Interviewer: The target is a DUF2158 domain-containing protein from Noviherbaspirillum: MASVITHHSVRIVTLEPGDTVATQGLPGDIILEDIGRGWITHFIDEDGTVESYEDPFDTYNKALGSAKAAAEYQASGE

The starting design is an antibody Fv: VH: EVQLQQSGAELVRPGASVKLSCTASGFSSNSRGMHWVKQRPEQGLEWIGRINLNDGETRYAPKFQDKATITADTSSNTAYLQLSSLTSEDTAVYYCTRYELRNFIIDIYWGQGTTLTVSS VL: DIQMTQTTSSLSASLGDRVTISCRASQDISHSLNWYQQKPDGTVKLLIYYALLLASGVPSRFSGSGSGTDYSLTISNLEQEDIATYFCQQYDSEPRTFGGGTKLEIK

A model of the two together, with the target as the first chain:
Amino acid sequence: MASVITHHSVRIVTLEPGDTVATQGLPGDIILEDIGRGWITHFIDEDGTVESYEDPFDTYNKALGSAKAAAEYQASGE
Amino acid sequence: EVQLQQSGAELVRPGASVKLSCTASGFSSNSRGMHWVKQRPEQGLEWIGRINLNDGETRYAPKFQDKATITADTSSNTAYLQLSSLTSEDTAVYYCTRYELRNFIIDIYWGQGTTLTVSS
Amino acid sequence: DIQMTQTTSSLSASLGDRVTISCRASQDISHSLNWYQQKPDGTVKLLIYYALLLASGVPSRFSGSGSGTDYSLTISNLEQEDIATYFCQQYDSEPRTFGGGTKLEIK
Repeated sequence: MASVITHHSVRIVTLEPGDTVATQGLPGDIILEDIGRGWITHFIDEDGTVESYEDPFDTYNKALGSAKAAAEYQASGE
Repeated sequence: EVQLQQSGAELVRPGASVKLSCTASGFSSNSRGMHWVKQRPEQGLEWIGRINLNDGETRYAPKFQDKATITADTSSNTAYLQLSSLTSEDTAVYYCTRYELRNFIIDIYWGQGTTLTVSS
Repeated sequence: DIQMTQTTSSLSASLGDRVTISCRASQDISHSLNWYQQKPDGTVKLLIYYALLLASGVPSRFSGSGSGTDYSLTISNLEQEDIATYFCQQYDSEPRTFGGGTKLEIK
């Protein structure tokens, strides 16, 4: 079961084993996925298009921090 | 190439006003904010405020609310910092800064700085 | 305003050393902290954002750590080009405030 937090009105979704972007993601979501060798990030734009970034973060905290920074970037007028 | 290019050094008299500029190039359309920062040797770095380039919304540090006016011209990708009623306390280097997000990696670019000298 | 304190204003170290620069906030800033490098010529670059994350193009010998009110920048294997002043900045609340800076010299 994926976990969801909301940061600056952006949902940040952490996938659990068995979850997929397609089953758990909504437009505007930032999604964190453990691929075994690290955590990768997906973004779903307003049209539902998924952009994925293959370069993994070595820890969950770094991936979560990156997602939070991106959410703040969008919200704060950066 | 992403860069911020600032206007040249200024020498002005007390009581006058000055308008500094910062021209951006290479930023993605999602990058919207332009910030101004003041640096003095004894006082360090001070955040002046920012402007949202999409809608013109500004925010200021309380200390600069009555000193600084930040504006922008989106057609030229240029932000401006106007400083009024200049005193010797306004002598400083002024930087513009701007965020960029690419592939979930943040960078914060700084202009080269503009030296303002307020002298009678 | 959130006050940012870098208690060490000046630091001297040798090439190849590992140094740690501290930054303390007057209240919890929840990792909303940047580290900047200002070279002697005035050029400023972002090193670390969100307290932990390397900015683009920054060597991995730079790292950030900390939480709450206490944060650190670590520079391993010091090189000549690391001569600079290092500033922390919080962006948890406005006005966004900076530490006083730590000037690093290599002897």

How does it sit?

Designer: Mostly along the target's helical stretch from Asn61 to Ser76. H: and L: mark the antibody's heavy and light chains, each numbered sequentially, and target residues have no prefix. CDR-L2 lies against Lys62 through Lys68, while CDR-H3 covers Ala69, Ala70 and Tyr73 and extends H:Phe104 to strand residues Phe43 and Tyr53. Beyond the helix, CDR-H1, H:Arg50 and L:Arg96 meet the tail ending in Glu78. Every structure and binding effect here is a model's prediction, with no assay behind it.

Interviewer: Which direction does predicted binding move with H:Tyr99 to Arg, in CDR-H3?

Designer: Upward, so this becomes the working design. The tyrosine packs against Tyr73 and Glu78, and arginine keeps only the Tyr73 contact. Meanwhile H:Arg32 trades its backbone bond with Glu78 for hydrogen bonds along Ala75 to Gly77. The benefit may come from that rearrangement, since the new arginine forms no salt bridge.

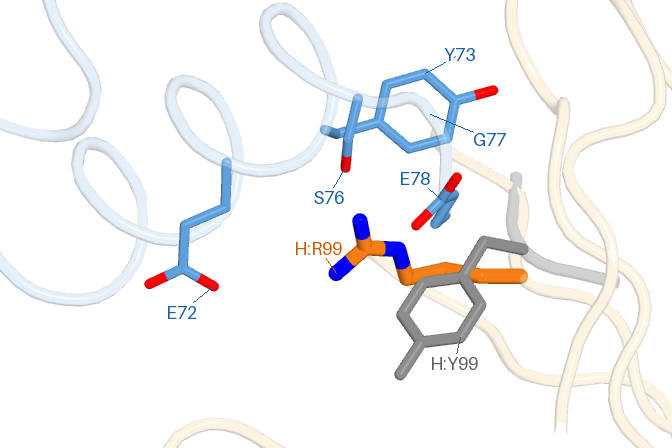
H:Tyr99 to Arg near Tyr73 and Glu78, with the old side chain gray, the new one orange and target residues blue. In every panel, a dashed line is a polar contact in that particular model; a bond that most other predictions lack is treated as absent in the text.

Interviewer: Is H:Ser28 to Thr with L:Glu94 to Ile a predicted upgrade or downgrade?

Designer: A large downgrade. H:Ser28 hydrogen-bonds to Tyr73 in the working design, while L:Glu94 has no stable contact. Both replacements branch close to the backbone and could disturb their loops, but the variant cannot be placed reliably on the target, so the cause stays unclear.

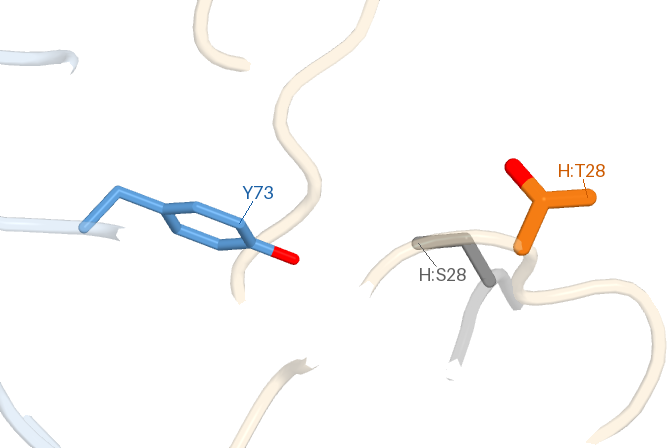
H:Ser28 to Thr, shown with Tyr73.

Interviewer: Describe the change in predicted affinity from L:Ser32 to Arg with L:Arg96 to His.

Designer: It rises, and both mutations are carried forward. The serine in CDR-L1 makes no lasting contact, whereas arginine reaches Glu72 on the helix and forms a salt bridge. L:Arg96 only grazes Glu78 by now, so histidine gives up little. The new charge pair plausibly outweighs some lost CDR-H1 contacts with Tyr73, though neither mutation is tested alone.

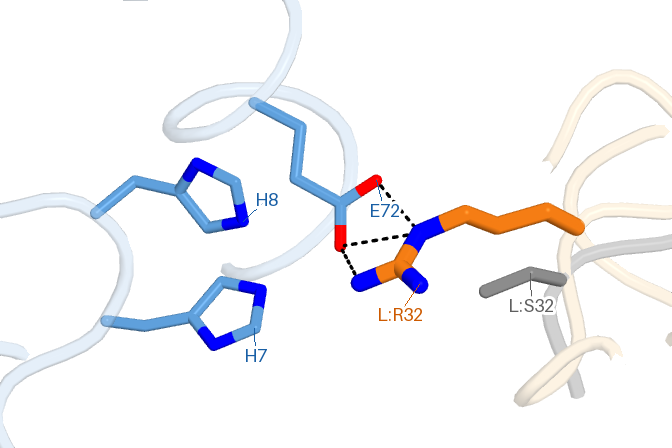
L:Ser32 to Arg, shown with His7, His8 and Glu72.

Interviewer: Where does H:Asn103 to Tyr with L:Arg32 to Ser land relative to the working design?

Designer: Far below it in predicted binding. At H:103, the larger tyrosine packs against Tyr53 just as asparagine does. Serine cannot keep the Glu72 salt bridge, and the one between H:Arg50 and Glu78 also disappears. Losing those charge pairs is the likeliest explanation, but the tyrosine may contribute.

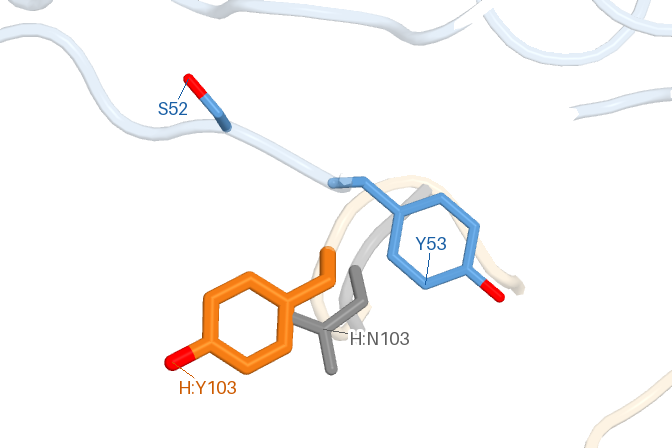
H:Asn103 to Tyr beside Ser52 and Tyr53.

Interviewer: Which way does predicted binding go with H:Arg32 to Gln and H:Phe104 to Ser?

Designer: Downward. Glutamine preserves the arginine's contacts with Gly77 and Glu78, including the backbone hydrogen bond. Serine at H:104 still touches Phe43 and Tyr53 and hydrogen-bonds to Thr41, but loses the ring's packing against Ile30 and Ala70. I suspect a small polar group fills this largely hydrophobic patch poorly.

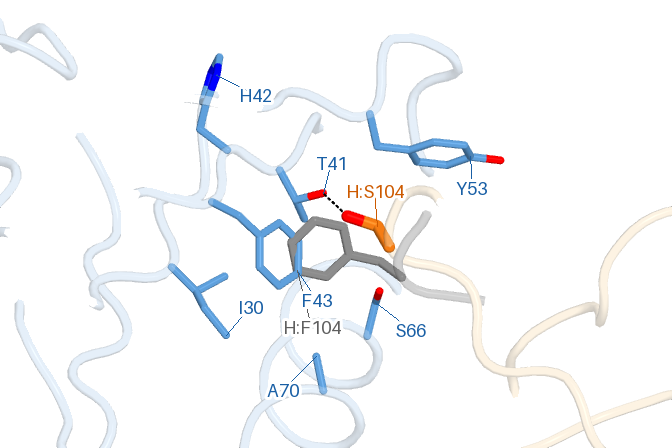
H:Phe104 to Ser among Ile30, Thr41, Phe43, Tyr53 and Ala70.

Interviewer: For binding, is H:Leu101 to Tyr an upgrade or a downgrade?

Designer: A predicted upgrade, and it joins the working design. Leucine contacts Ala70 and Tyr73, while tyrosine concentrates on Tyr73, where a broad aromatic face may fit better. The rest of CDR-H3 adjusts too: H:Arg99 gains a hydrogen bond to the Glu78 backbone, and H:Phe104 leaves Ile30 and Thr41 for Ser52.

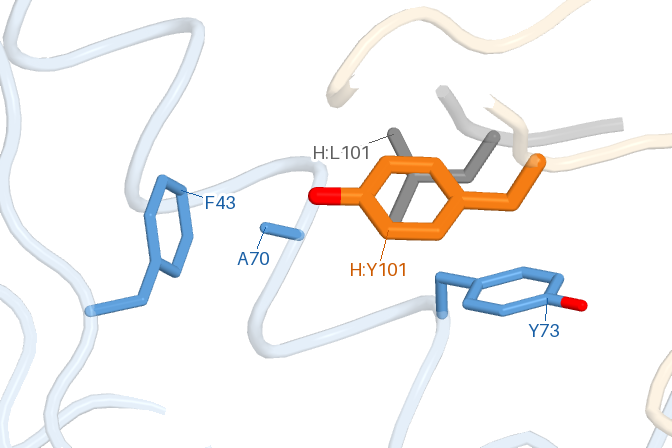
H:Leu101 to Tyr near Phe43, Ala70 and Tyr73.

Interviewer: What happens to predicted affinity with H:Gly33 to Val?

Designer: It falls. This CDR-H1 glycine only brushes Glu78, and valine makes no stable contact. Nearby, H:Arg32 stops packing against Gly77 and Glu78, and H:Asn30 loses a backbone hydrogen bond to Tyr73. Glycine probably provides the room or backbone shape that lets the loop hug the tail.

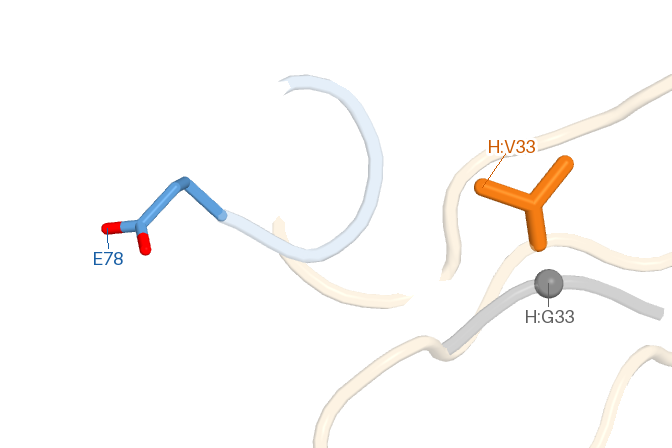
H:Gly33 to Val, shown with Glu78.

Interviewer: Where does H:Asn103 to Gly land against the working design?

Designer: Below it, by prediction. Either residue makes only glancing contact with Tyr53, but H:Arg99 loses its hydrogen bonds to Ser76 and Glu78. Glycine may loosen CDR-H3, an indirect cost felt elsewhere in the loop.

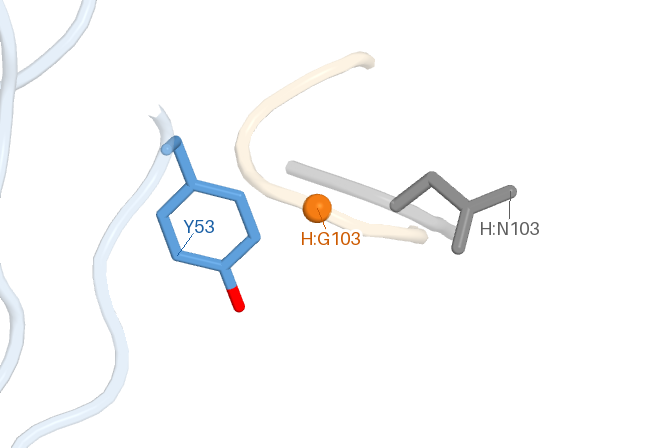
H:Asn103 to Gly beside Tyr53.

Interviewer: Which direction does modelled binding take with H:Phe104 to Ser alone?

Designer: Downward. Phenylalanine here spans Phe43, Glu51, Ser52 and Tyr53, while serine reaches only the aromatic residues. H:Arg99 also loses its bond to the Glu78 backbone. This time the mutation is isolated, which strengthens the inference that the strand surface favors a bulky ring.

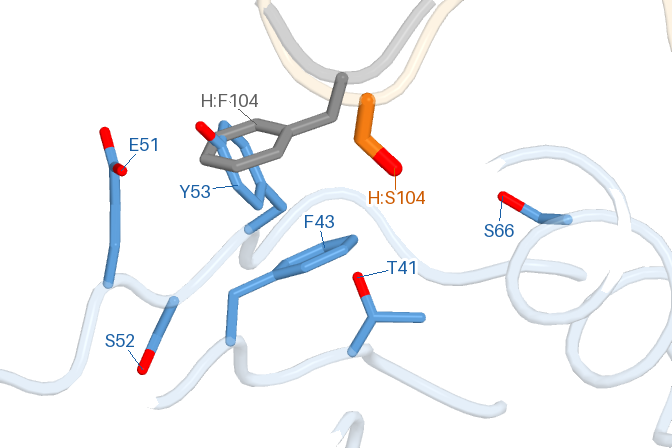
H:Phe104 to Ser against Phe43, Glu51, Ser52 and Tyr53.

Interviewer: Is H:Ile106 to Phe with L:Tyr50 to His an upgrade or a downgrade?

Designer: A steep predicted downgrade. H:Ile106 rests on Ala69, and L:Tyr50 lies along Gly65, Lys68, Ala69 and Glu72, hydrogen-bonding to that glutamate. Phenylalanine might crowd the helix, and histidine might fall short of the tyrosine's reach. No trustworthy pose emerges, so both ideas are conjecture.

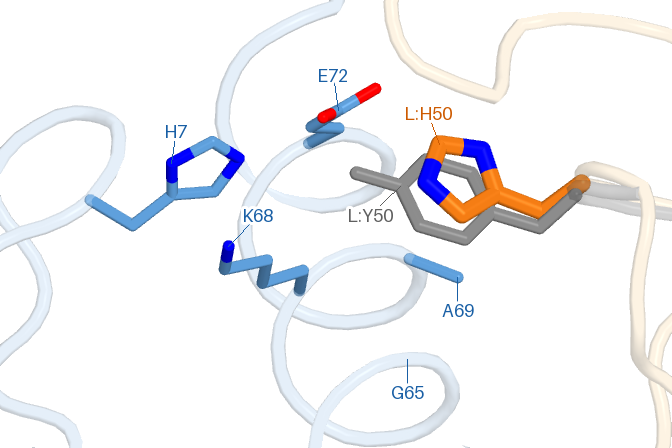
L:Tyr50 to His, overlaid on the earlier design's pose, near Gly65, Lys68, Ala69 and Glu72.

Interviewer: How does predicted affinity respond to H:Asn30 to Ser with H:Gly33 to Arg?

Designer: It drops. Serine loses the asparagine's backbone hydrogen bond to Tyr73 and keeps only light contact. The new arginine forms a salt bridge with Glu78, but H:Arg50 loses its own, and H:Arg32 no longer packs on the tail. As with valine, a side chain at H:33 seems to displace existing contacts, though this variant does not isolate it.

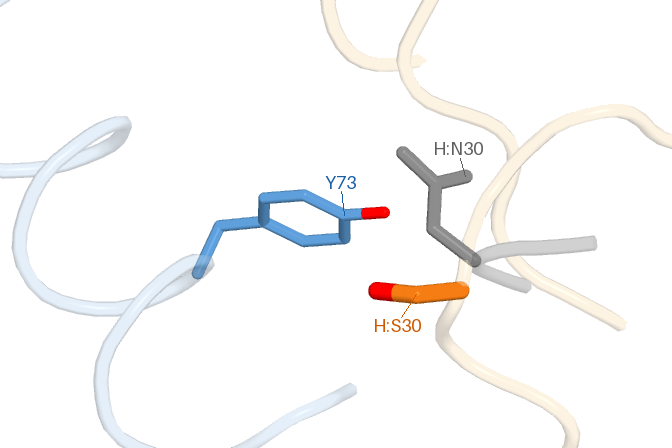
H:Asn30 to Ser, shown with Tyr73.

Interviewer: Where does H:Arg50 to Lys, in CDR-H2, land relative to the working design?

Designer: On par in predicted binding, so arginine stays. Lysine keeps the salt bridge with Glu78, suggesting that either positive side chain serves. A close approach between the like charges of L:Glu94 and Glu78 also disappears, without evident benefit.

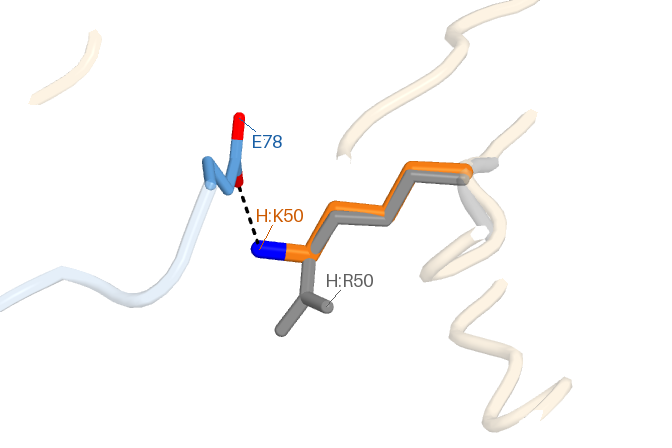
H:Arg50 to Lys beside Glu78.

Interviewer: Which way does predicted binding move with L:Ser30 to Gly and L:Arg32 to Ser?

Designer: Sharply downward. Neither residue at L:30 holds on to the target, while removing L:Arg32 costs both packing and the salt bridge at Glu72. H:His35 also loses its hydrogen bond to Glu78. Both variants that remove this arginine fare much worse, which points to its importance, although each carries another mutation.

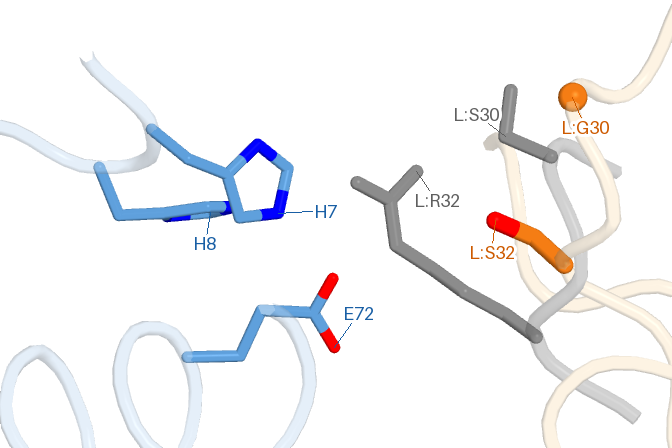
L:Arg32 to Ser and L:Ser30 to Gly, shown with His7, His8 and Glu72.

Interviewer: Is H:Asn30 to Ser with H:Arg99 to Tyr an upgrade or a downgrade?

Designer: A predicted upgrade, and the working design takes both. Serine again gives up the backbone bond to Tyr73. Tyrosine replaces the arginine's hydrogen bonds to Ser76 and Glu78 with packing against Glu78, keeping the Tyr73 contact, and H:Ile106 now touches Tyr73 too. This reverses an earlier favorable mutation, but the surroundings have changed, notably with H:Tyr101. The preference at H:99 may depend on its neighbors, or the serine may supply the gain.

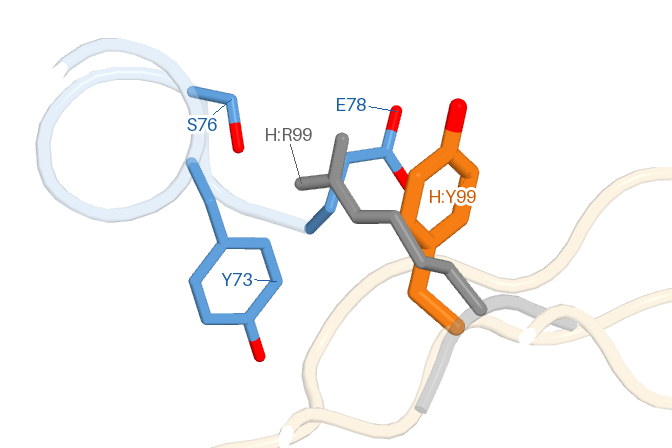
H:Arg99 to Tyr near Tyr73, Ser76 and Glu78.

Interviewer: Describe the change in predicted affinity from L:Tyr50 to Gln with L:Leu53 to Met.

Designer: It falls a long way. The tyrosine covers the helix from Gly65 to Glu72, and the leucine packs against Phe57, Lys62 and Ser66. More flexible side chains may fit those surfaces less snugly, but the variant has no dependable pose to inspect. Both attempts to replace L:Tyr50 end this way, each with a partner mutation.

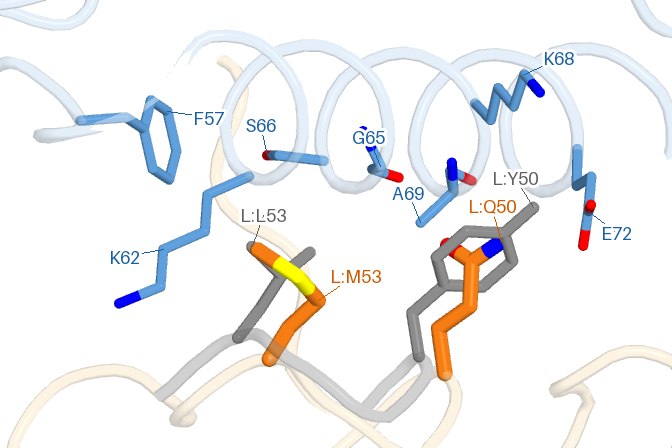
L:Tyr50 to Gln and L:Leu53 to Met, shown with Phe57, Lys62, Gly65, Lys68 and Glu72.

Interviewer: Where does H:Asp55 to Ser land against the working design?

Designer: About level in predicted binding, and it is not adopted. Neither residue at this CDR-H2 position makes steady contact with the target, so removing the charge presumably matters little.

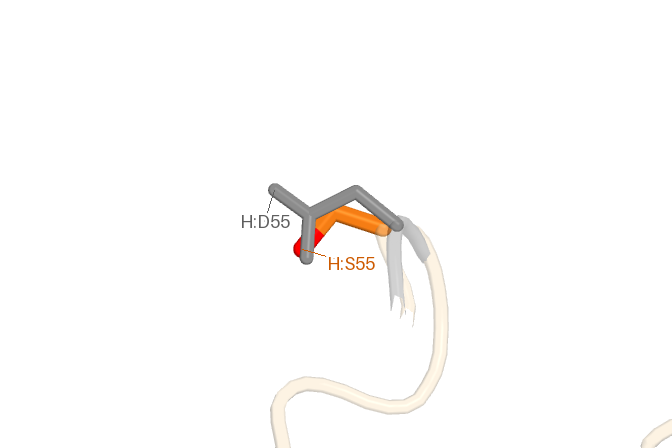
H:Asp55 to Ser, with no target residue near enough to draw.

Interviewer: Which direction does predicted binding move with H:His35 to Glu?

Designer: Far downward. Histidine hydrogen-bonds to Glu78, and glutamate makes no stable contact. Glu78 also loses its salt bridge with H:Arg50, its backbone bond with H:Arg32 and its packing with H:Tyr99. Repulsion between the carboxylates probably dislodges it, and new CDR-H1 hydrogen bonds to Tyr73 and Gly77 do not compensate.

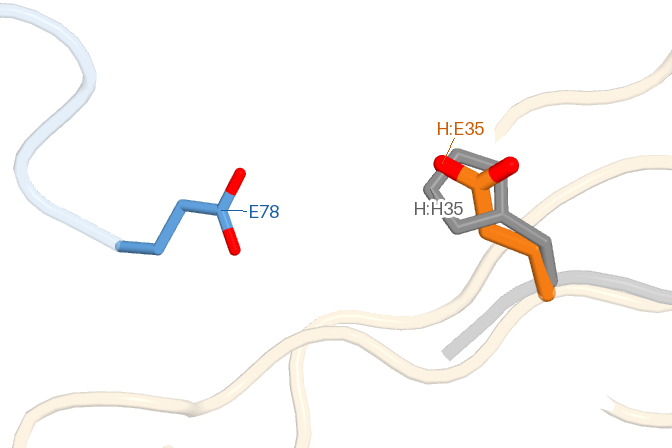
H:His35 to Glu, shown with Glu78.

Interviewer: Which design is best overall?

Designer: The one carrying H:Asn30 to Ser, H:Leu101 to Tyr, L:Ser32 to Arg and L:Arg96 to His, with H:99 back at its original tyrosine. Its predicted binding is far better than the start's, and its interface is modelled with confidence.

Its sequence is: VH: EVQLQQSGAELVRPGASVKLSCTASGFSSSSRGMHWVKQRPEQGLEWIGRINLNDGETRYAPKFQDKATITADTSSNTAYLQLSSLTSEDTAVYYCTRYEYRNFIIDIYWGQGTTLTVSS VL: DIQMTQTTSSLSASLGDRVTISCRASQDISHRLNWYQQKPDGTVKLLIYYALLLASGVPSRFSGSGSGTDYSLTISNLEQEDIATYFCQQYDSEPHTFGGGTKLEIK

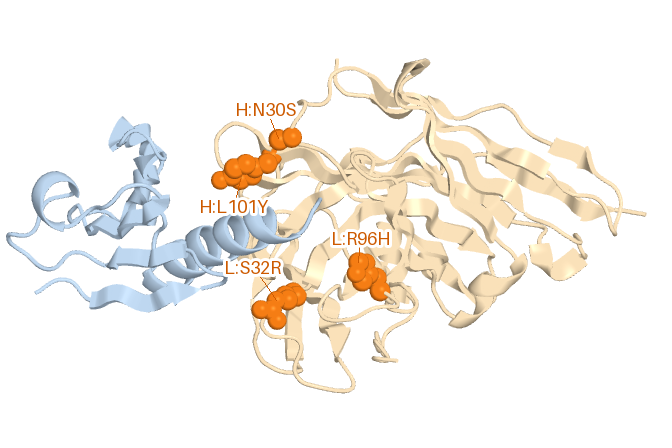
The whole final complex, with the target pale blue, the binder pale orange and side chains that differ from the start as orange spheres.

Interviewer: What does this target want from a binder?

Designer: The predictions favor complementary partners for its exposed glutamates: arginine at L:32 for Glu72, and histidine at H:35 with arginine or lysine at H:50 for Glu78. They also favor aromatic and hydrophobic cover, with H:Tyr101 on Tyr73, H:Phe104 on Phe43 and Tyr53, and L:Tyr50, L:Leu53 and H:Ile106 along the helix, though the evidence for those last three comes from paired mutations. H:99 can be tyrosine or arginine, depending on context.

They argue against a negative charge at H:35, a small polar residue at H:104, glycine at H:103 and bulk at H:33, where even a new salt bridge comes at the expense of the contacts already holding the target's tail.